Target, a heavy-metal-associated domain-containing protein from Bacteriovoracaceae: MNKMVLVLSLIFSQSIFAAGKIDITVKGMVCSFCSQGITKKFKEEGVKDVKVDLTNHLVSLELADNQKLDNARIETILKDSGYGVEKIEIK

Starting antibody Fv, numbered sequentially along each chain: VH: EVQLVESGGGLVQPGGSLRLSCAASGFTVSGGGMHWVRQAPGKGLEWVASIYLFWDLTSYADSVKGRFTISADTSKNTAYLQMNSLRAEDTAVYYCARSFFGALEYWGQGTLVTVSS VL: DIQMTQSPSSLSASVGDRVTITCRASQSILLGLAWYQQKPGKAPKLLIYSASSLQSGVPSRFSGSRSGTDFTLTISSLQPEDFATYYCQQSWSERGTFGQGTKVEIK

This is the structural model for those sequences.
């Protein structure tokens, strides 16, 4: 019984160590200055890194360890910035 | 339903001041961008000012910079344009607009400002 | 500021005609362009955003396209309600400048 609990704990611990990556395809992100505003807001959420690709309308987030950032929160940040979400891909 | 209602236009003498209001419903002014666009009689559209509260960003046309101030009050869900040192060339219909997807999707009806002695 | 050079300033057309209006940006603005329709005494109405995306509720006879810094609004078959003034606006910079407008008149 104790050995099975220890094995499950180790398995879950290894899964928890993976840093999350999220790719967001954004609707209406067509301004030179919107990358700065979007980057600022995701950095305020505590993400480790933000990349904005205005050509492909893509926001790439690298989450901090143990950070959670669900799709509803991502959609709220982008809606409050004046943009839509076409697709969210968790990597 | 999104609505924008401008108020505060009227007749004012050169050098005077007016404050335009844009009451918003159907969205919060703290998100996206709020804009003022004017149109002088018989002329085209001229962008005047923008505010992105969420980003702490304001911008102004050169023709109004230093004289006009855009602001917003989230508790009243209202954007404002404070117009000081008014000139005859400021005579126009002033539209409030809300941007979404990088474009002015929603517009108010406009409020007329006439600057004349 | 980014200059938006719109042409023609006016045109005359008949119902059923194909109408083309152009707007040229003074620098690259990628897809940061919108088209608006305005009728006398009315606020402008958004037609096209992001250069080619049709706004909800706008008839499919309206379309937008881009080639480099040249942008085109096309009305495939002009209708009586389409006689209006049309404006482009760049939204690439925070100083969203308009073209001077194109008045579409009945021939």

All structures and binding effects described here were model predictions, not experimental measurements.

## Design 1

Variant heavy F100W/F101L/G102N behaved as a greatly improved binder in the prediction and became the working design. In CDR-H3, Trp100 kept the packing on target Gly82 and Tyr83 and extended it to Lys79. Leu101 lost target Gly84 but retained the backbone hydrogen bond with Gly82. Where glycine had offered little, Asn102 packed on target Val30 and Cys31 and hydrogen-bonded to the Val30 backbone. Broader coverage of these target loops plausibly helped, though no swap was isolated.

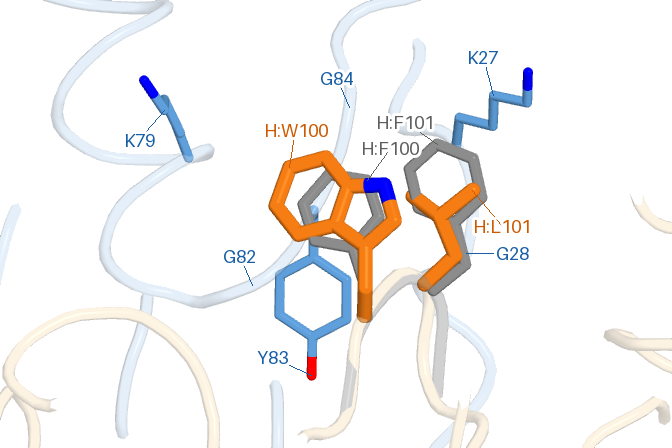
Heavy F101L and F100W near target Lys27, Lys79, Gly82 and Tyr83, with old side chains gray, new ones orange and target residues blue. These views use one predicted model apiece and draw its polar contacts as dashes; the text follows the consensus of the predictions, so the two can differ.

## Design 2

Heavy N102S with light Y49N/E94T produced much weaker predicted binding. No reliable pose emerged. The swaps shortened heavy Asn102, which had engaged target Val30, and light Glu94, which had rested on target Phe33. Light Tyr49, in the framework, had only grazed target Lys27.

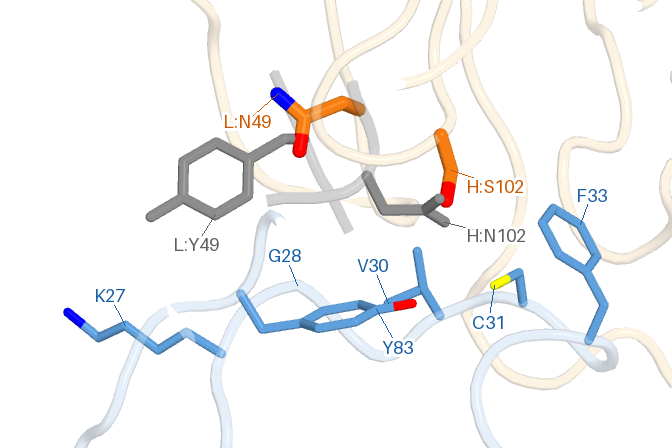
Heavy N102S and light Y49N near target Lys27, Val30 and Cys31.

## Design 3

With heavy G32V/Y52N and light S93G, the binder was predicted to be far looser than the working design. The model could not place it confidently. Heavy Gly32 had formed a backbone hydrogen bond with target Asp80, an approach that a branched side chain might obstruct. The ring of heavy Tyr52, which had packed on target Phe33, was also removed, while light Ser93 had been peripheral.

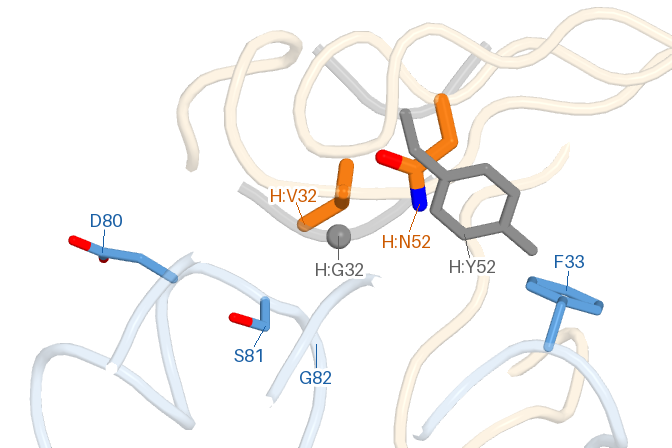
Heavy G32V and Y52N near target Phe33 and Asp80.

## Design 4

In the heavy W100I, light W92L variant, the computed hold on the target was much weaker. The binding geometry became uncertain. Heavy Trp100 had covered target Lys79, Gly82 and Tyr83, and light Trp92, in CDR-L3, had covered target Val30, Cys31, Ser32 and Leu54. Smaller aliphatic side chains probably could not replace one or both of these broad rings.

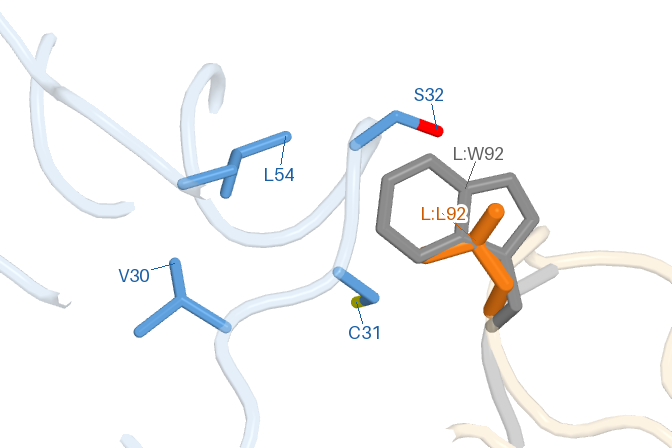
Light W92L near target Val30, Cys31, Ser32 and Leu54.

## Design 5

Variant heavy G31S/N102Y with light L30D was modelled as a severely compromised binder. Heavy Ser31 hydrogen-bonded to the target Lys79 backbone, and heavy Tyr102 traded Val30 for packing on Phe33, Gly82 and Tyr83 and hydrogen bonds to Ser81 and Tyr83. Light Asp30 made little contact, while light Leu31 and Trp92 lost target Val30 and Leu54, respectively. The bulky tyrosine or the added charge may have unsettled the light chain.

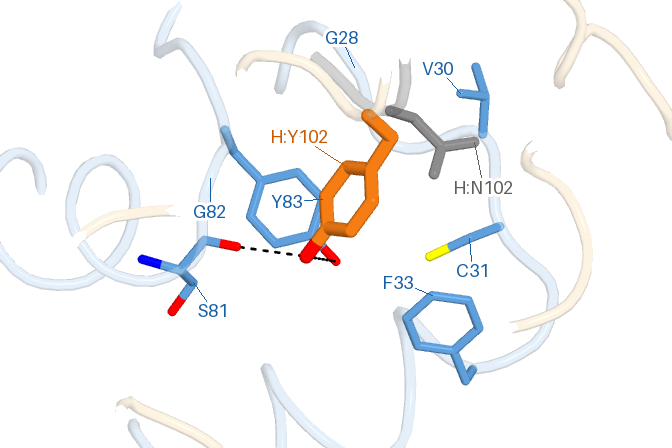
Heavy N102Y near target Val30, Phe33, Ser81 and Tyr83.

## Design 6

Heavy G31K/Y52V/F54W gave far weaker computed binding. Lys31 gained a salt bridge with target Asp80, but Val52 no longer reached target Phe33. In CDR-H2, Trp54 lost target Ile77 and hydrogen-bonded to Ser81, while neighbouring heavy Trp55 lost its own bond to that serine. Heavy Asn102 also lost its bond to target Val30. These losses apparently outweighed the new interactions.

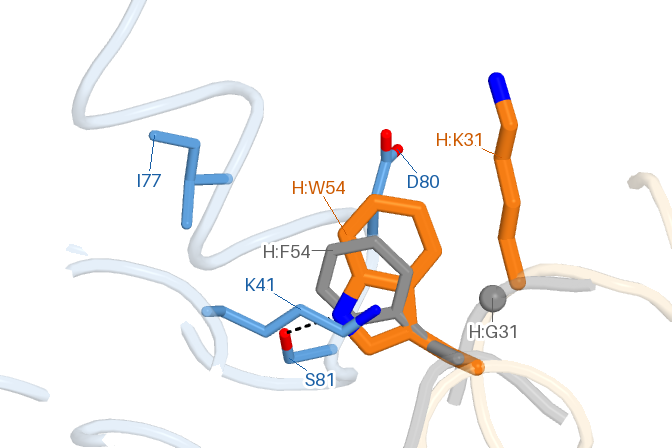
Heavy F54W and G31K near target Lys41, Ile77, Asp80 and Ser81.

## Design 7

Light G32H/S50T/S93A was expected to bind much more loosely than the working design. His32 packed on target Met29, Val30 and Cys31, and Thr50 on Met29, while Ala93 stayed marginal. The histidine hydrogen-bonded to the target Val30 backbone as heavy Asn102 and light Leu31 lost that residue, suggesting that it displaced existing contacts.

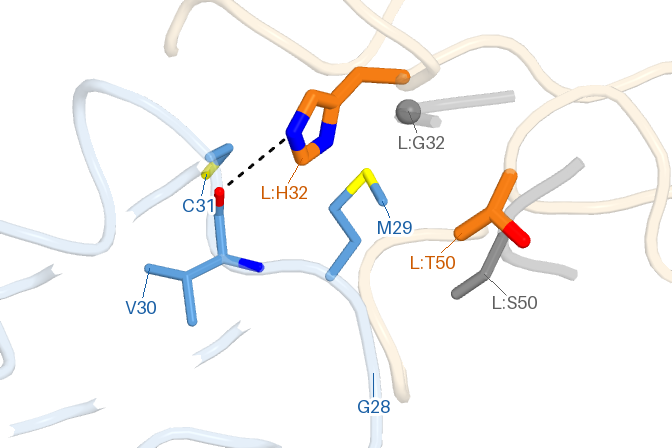
Light G32H and S50T near target Met29, Val30 and Cys31.

## Design 8

In the light L30Y/L31K variant, the predicted hold was essentially unchanged, and the swaps were not kept. In CDR-L1, Leu30 had only brushed target Thr55, whereas Tyr30 packed on target Val30 and Leu54 and hydrogen-bonded to the Leu54 and Thr55 backbones. Lys31 still lay against target Val30. The contacts did not explain the lack of improvement.

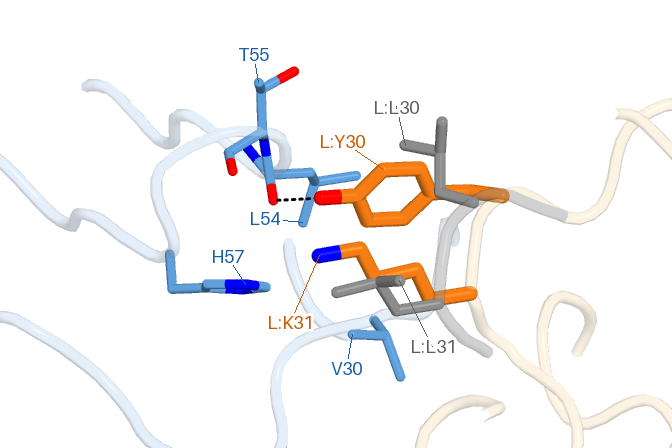
Light L30Y and L31K near target Val30, Leu54 and Thr55.

## Design 9

Variant heavy S30R with light L30F behaved as an improved binder in the model and became the working design. Heavy Arg30, in CDR-H1, turned a glancing contact with target Asp80 into a salt bridge. Light Phe30 spread across target Val30, Leu54, Thr55 and His57, a partly hydrophobic patch suited to a ring. Either swap could have supplied the gain, which came despite heavy Asn102 losing its hydrogen bond to target Val30.

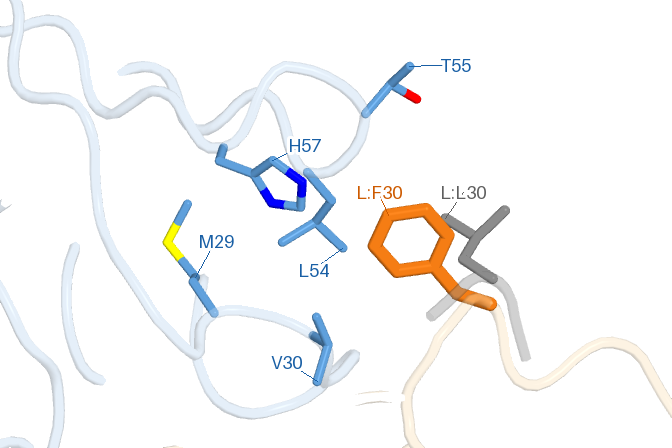
Light L30F near target Val30, Leu54, Thr55 and His57.

## Design 10

Heavy W55V/L101Y with light G32T produced much weaker modelled binding. No dependable pose was found. Heavy Trp55 had spanned target Phe33, Gly37, Lys41, Ser81 and Tyr83 and hydrogen-bonded to Ser81, a role valine seemed too small and apolar to fill. Added bulk at heavy 101, beside target Lys27, or light 32, beside target Val30, may also have contributed.

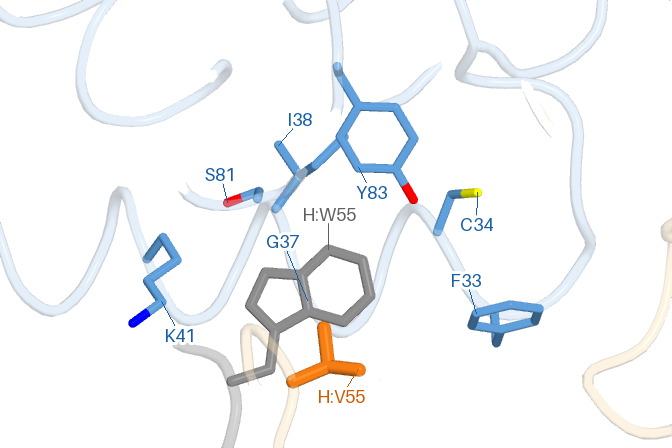
Heavy W55V near target Phe33, Gly37, Ser81 and Tyr83.

## Design 11

With heavy G32I/W55S and light G32D, the binder was predicted to be far looser. Its placement was again uncertain. Serine removed the central heavy Trp55 ring, isoleucine may have hindered the backbone approach to target Asp80, and aspartate put a charge near hydrophobic target Val30. The result echoed designs 3 and 10 without identifying a single cause.

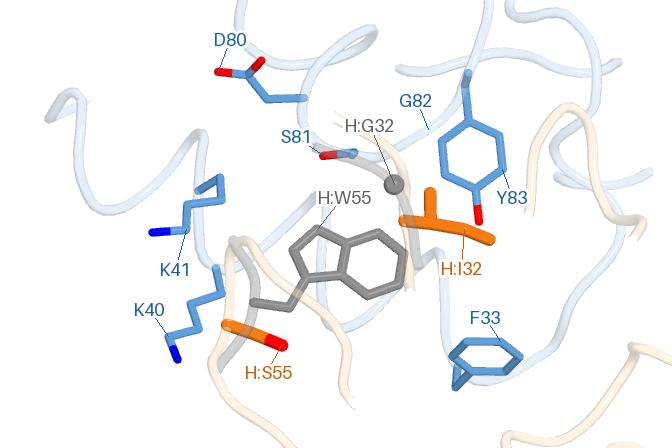
Heavy W55S and G32I near target Phe33, Asp80 and Ser81, with the variant laid onto the earlier design's pose.

## Design 12

In the heavy L53Q/F54Y, light G32A variant, the computed hold was stronger, and this became the working design. Heavy Tyr54 preserved the packing on target Lys41, Ile77, Asp80 and Ser81, while heavy position 53 remained without steady contact. Light Ala32 packed on target Val30, perhaps fitting where larger residues had not. Heavy Asn102 gained packing and a hydrogen bond with target Tyr83, although heavy Leu101 lost Gly28 and light Ser50 lost Val30.

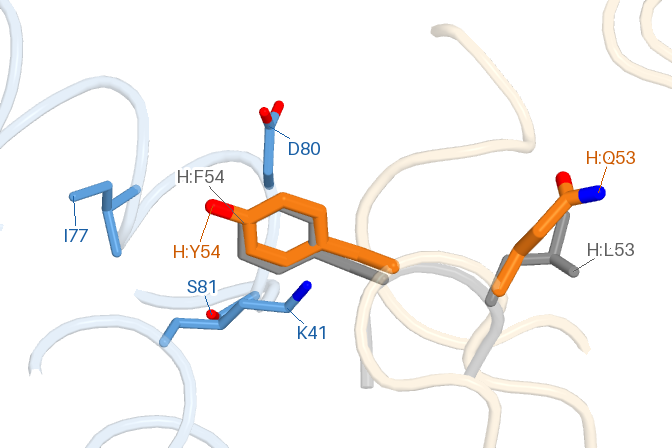
Heavy F54Y and L53Q near target Lys41, Ile77, Asp80 and Ser81.

## Design 13

Variant heavy Y52R/N102F with light S91E was modelled as a compromised binder. Heavy Arg52 still packed on target Phe33, and light Glu91 remained marginal. Heavy Phe102 added target Phe33 and Cys34 but could not hydrogen-bond to Tyr83, while heavy Trp55 lost Cys34 and light Phe30 lost target Val30. As in design 5, a ring at heavy 102 may have crowded its neighbours.

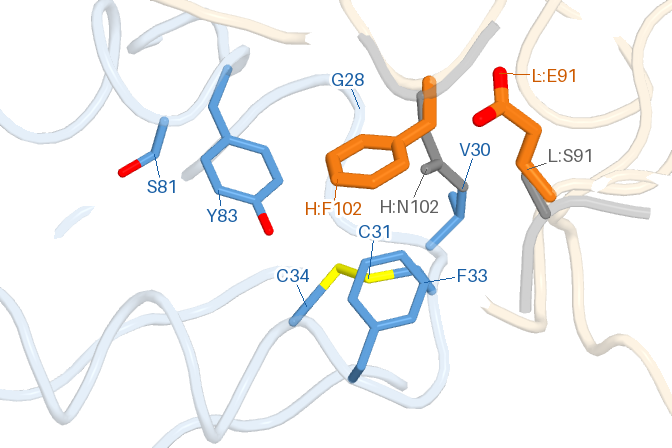
Heavy N102F and light S91E near target Cys31, Phe33, Cys34 and Tyr83.

## Design 14

Heavy Y54F/W100F with light F30L gave weaker predicted binding. All three swaps restored starting residues. Heavy Phe54 matched the tyrosine's contacts, but heavy Phe100 lost target Lys79, light Leu30 lost its patch around target Leu54, and heavy Asn102 let go of target Tyr83. Reduced aromatic coverage was a plausible cause.

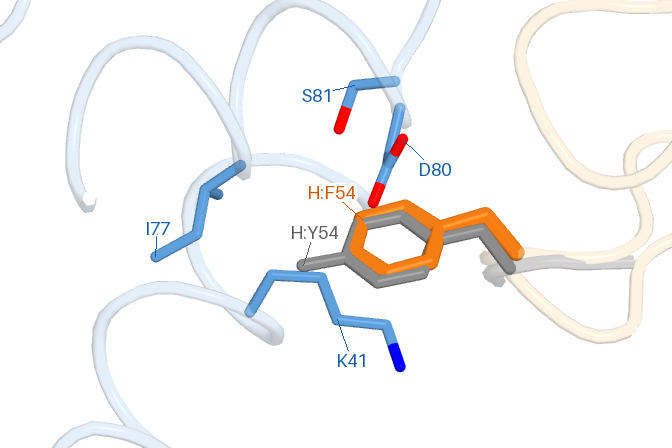
Heavy Y54F near target Lys41, Ile77, Asp80 and Ser81.

## Design 15

Heavy R30L/Y54L was expected to bind more loosely than the working design. Heavy Leu30 forfeited the salt bridge with target Asp80, and heavy Leu54 kept target Lys41 and Asp80 but not Ile77 or Ser81. A salt bridge gained between heavy Asp56 and target Lys40 apparently did not compensate.

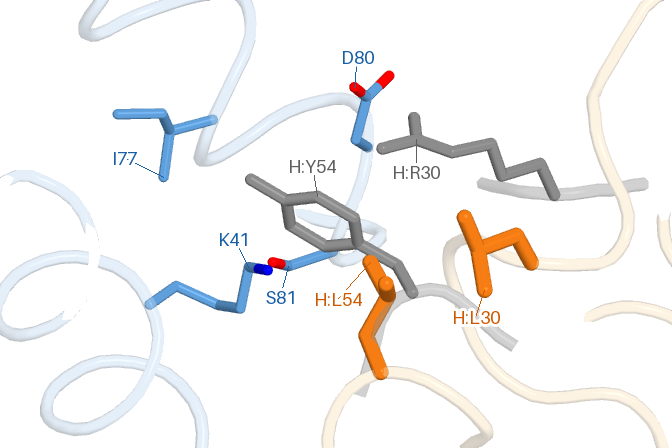
Heavy Y54L and R30L near target Lys41, Ile77, Asp80 and Ser81.

## Design 16

In the heavy G31K/Y54K/L57F variant, the modelled hold was much weaker. Both lysines formed salt bridges with target Asp80, but heavy Arg30 lost its own, suggesting competition for one carboxylate. Lys54 also gave up target Ile77 and Ser81 and placed a like charge near target Lys41. Heavy Phe57 found no steady contact.

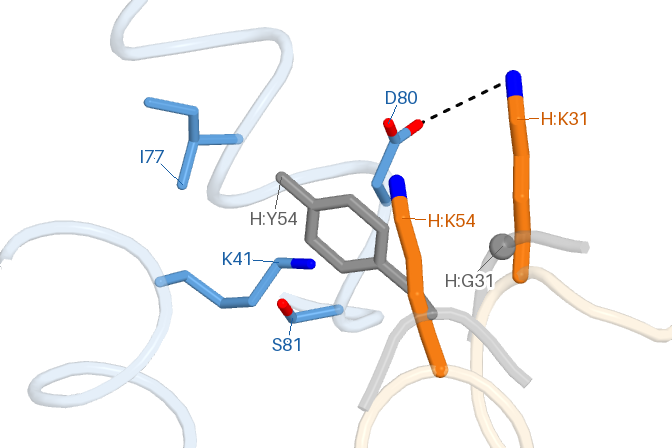
Heavy Y54K and G31K near target Lys41, Asp80 and Ser81.

## Design 17

Variant heavy G31A/Y52K/W100Y behaved in the prediction as roughly equivalent to the working design and was not adopted. Ala31 packed on target Asp80, and Lys52 maintained contact with target Phe33, presumably through its hydrocarbon stem. Tyr100 lost target Lys79 but kept Gly82 and Tyr83, adding a hydrogen bond to the Tyr83 backbone. Heavy Asn102 lost its own bond to that residue, so gains and losses may have cancelled.

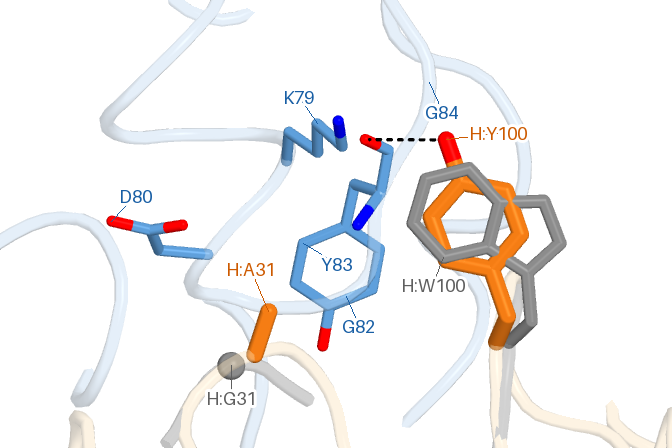
Heavy W100Y and G31A near target Lys79, Asp80, Gly82 and Tyr83.

## Final design and target preferences

Design 12 was the best overall, with a confidently modelled interface and far stronger predicted binding than the start. It carried heavy S30R/L53Q/F54Y/F100W/F101L/G102N and light L30F/G32A.

Final sequence: VH: EVQLVESGGGLVQPGGSLRLSCAASGFTVRGGGMHWVRQAPGKGLEWVASIYQYWDLTSYADSVKGRFTISADTSKNTAYLQMNSLRAEDTAVYYCARSWLNALEYWGQGTLVTVSS VL: DIQMTQSPSSLSASVGDRVTITCRASQSIFLALAWYQQKPGKAPKLLIYSASSLQSGVPSRFSGSRSGTDFTLTISSLQPEDFATYYCQQSWSERGTFGQGTKVEIK

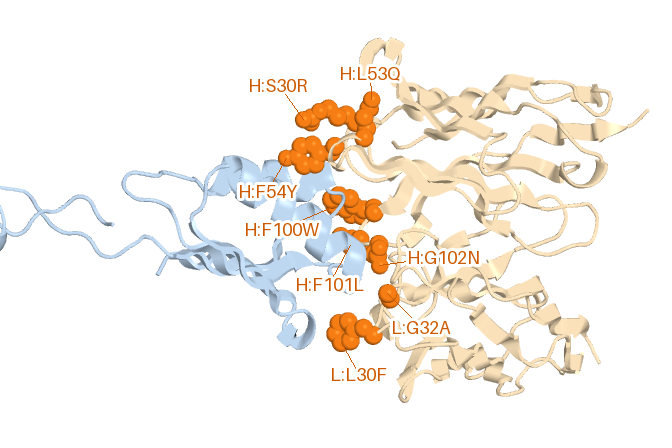
The final complex, with the target pale blue, the binder pale orange and side chains differing from the start as orange spheres.

Because swaps were always combined, preferences at single positions remained inferences. The predictions favored an aromatic framework of contacts: heavy Trp55 across target Phe33, Ser81 and Tyr83; tyrosine or phenylalanine at heavy 54 against target Lys41 and Ile77; tryptophan, or possibly tyrosine, at heavy 100 over target Gly82 and Tyr83; and light Trp92 and Phe30 around target Val30 and Leu54. Target Phe33 also seemed to need a ring or long side chain at heavy 52.

Between these, the predictions favored compact residues: heavy Gly32 and Leu101 making backbone bonds to target Asp80 and Gly82, polar heavy Asn102 beside target Cys31 and Tyr83, and light Ala32 against target Val30. Target Asp80 appeared best served by a single positive partner, heavy Arg30.

The predictions disfavored combinations that replaced the tryptophans with small or aliphatic residues, enlarged heavy Gly32, took light 32 beyond alanine, put a ring at heavy 102, or placed lysine at heavy 31 or 54. New contacts tended not to help when they displaced established ones.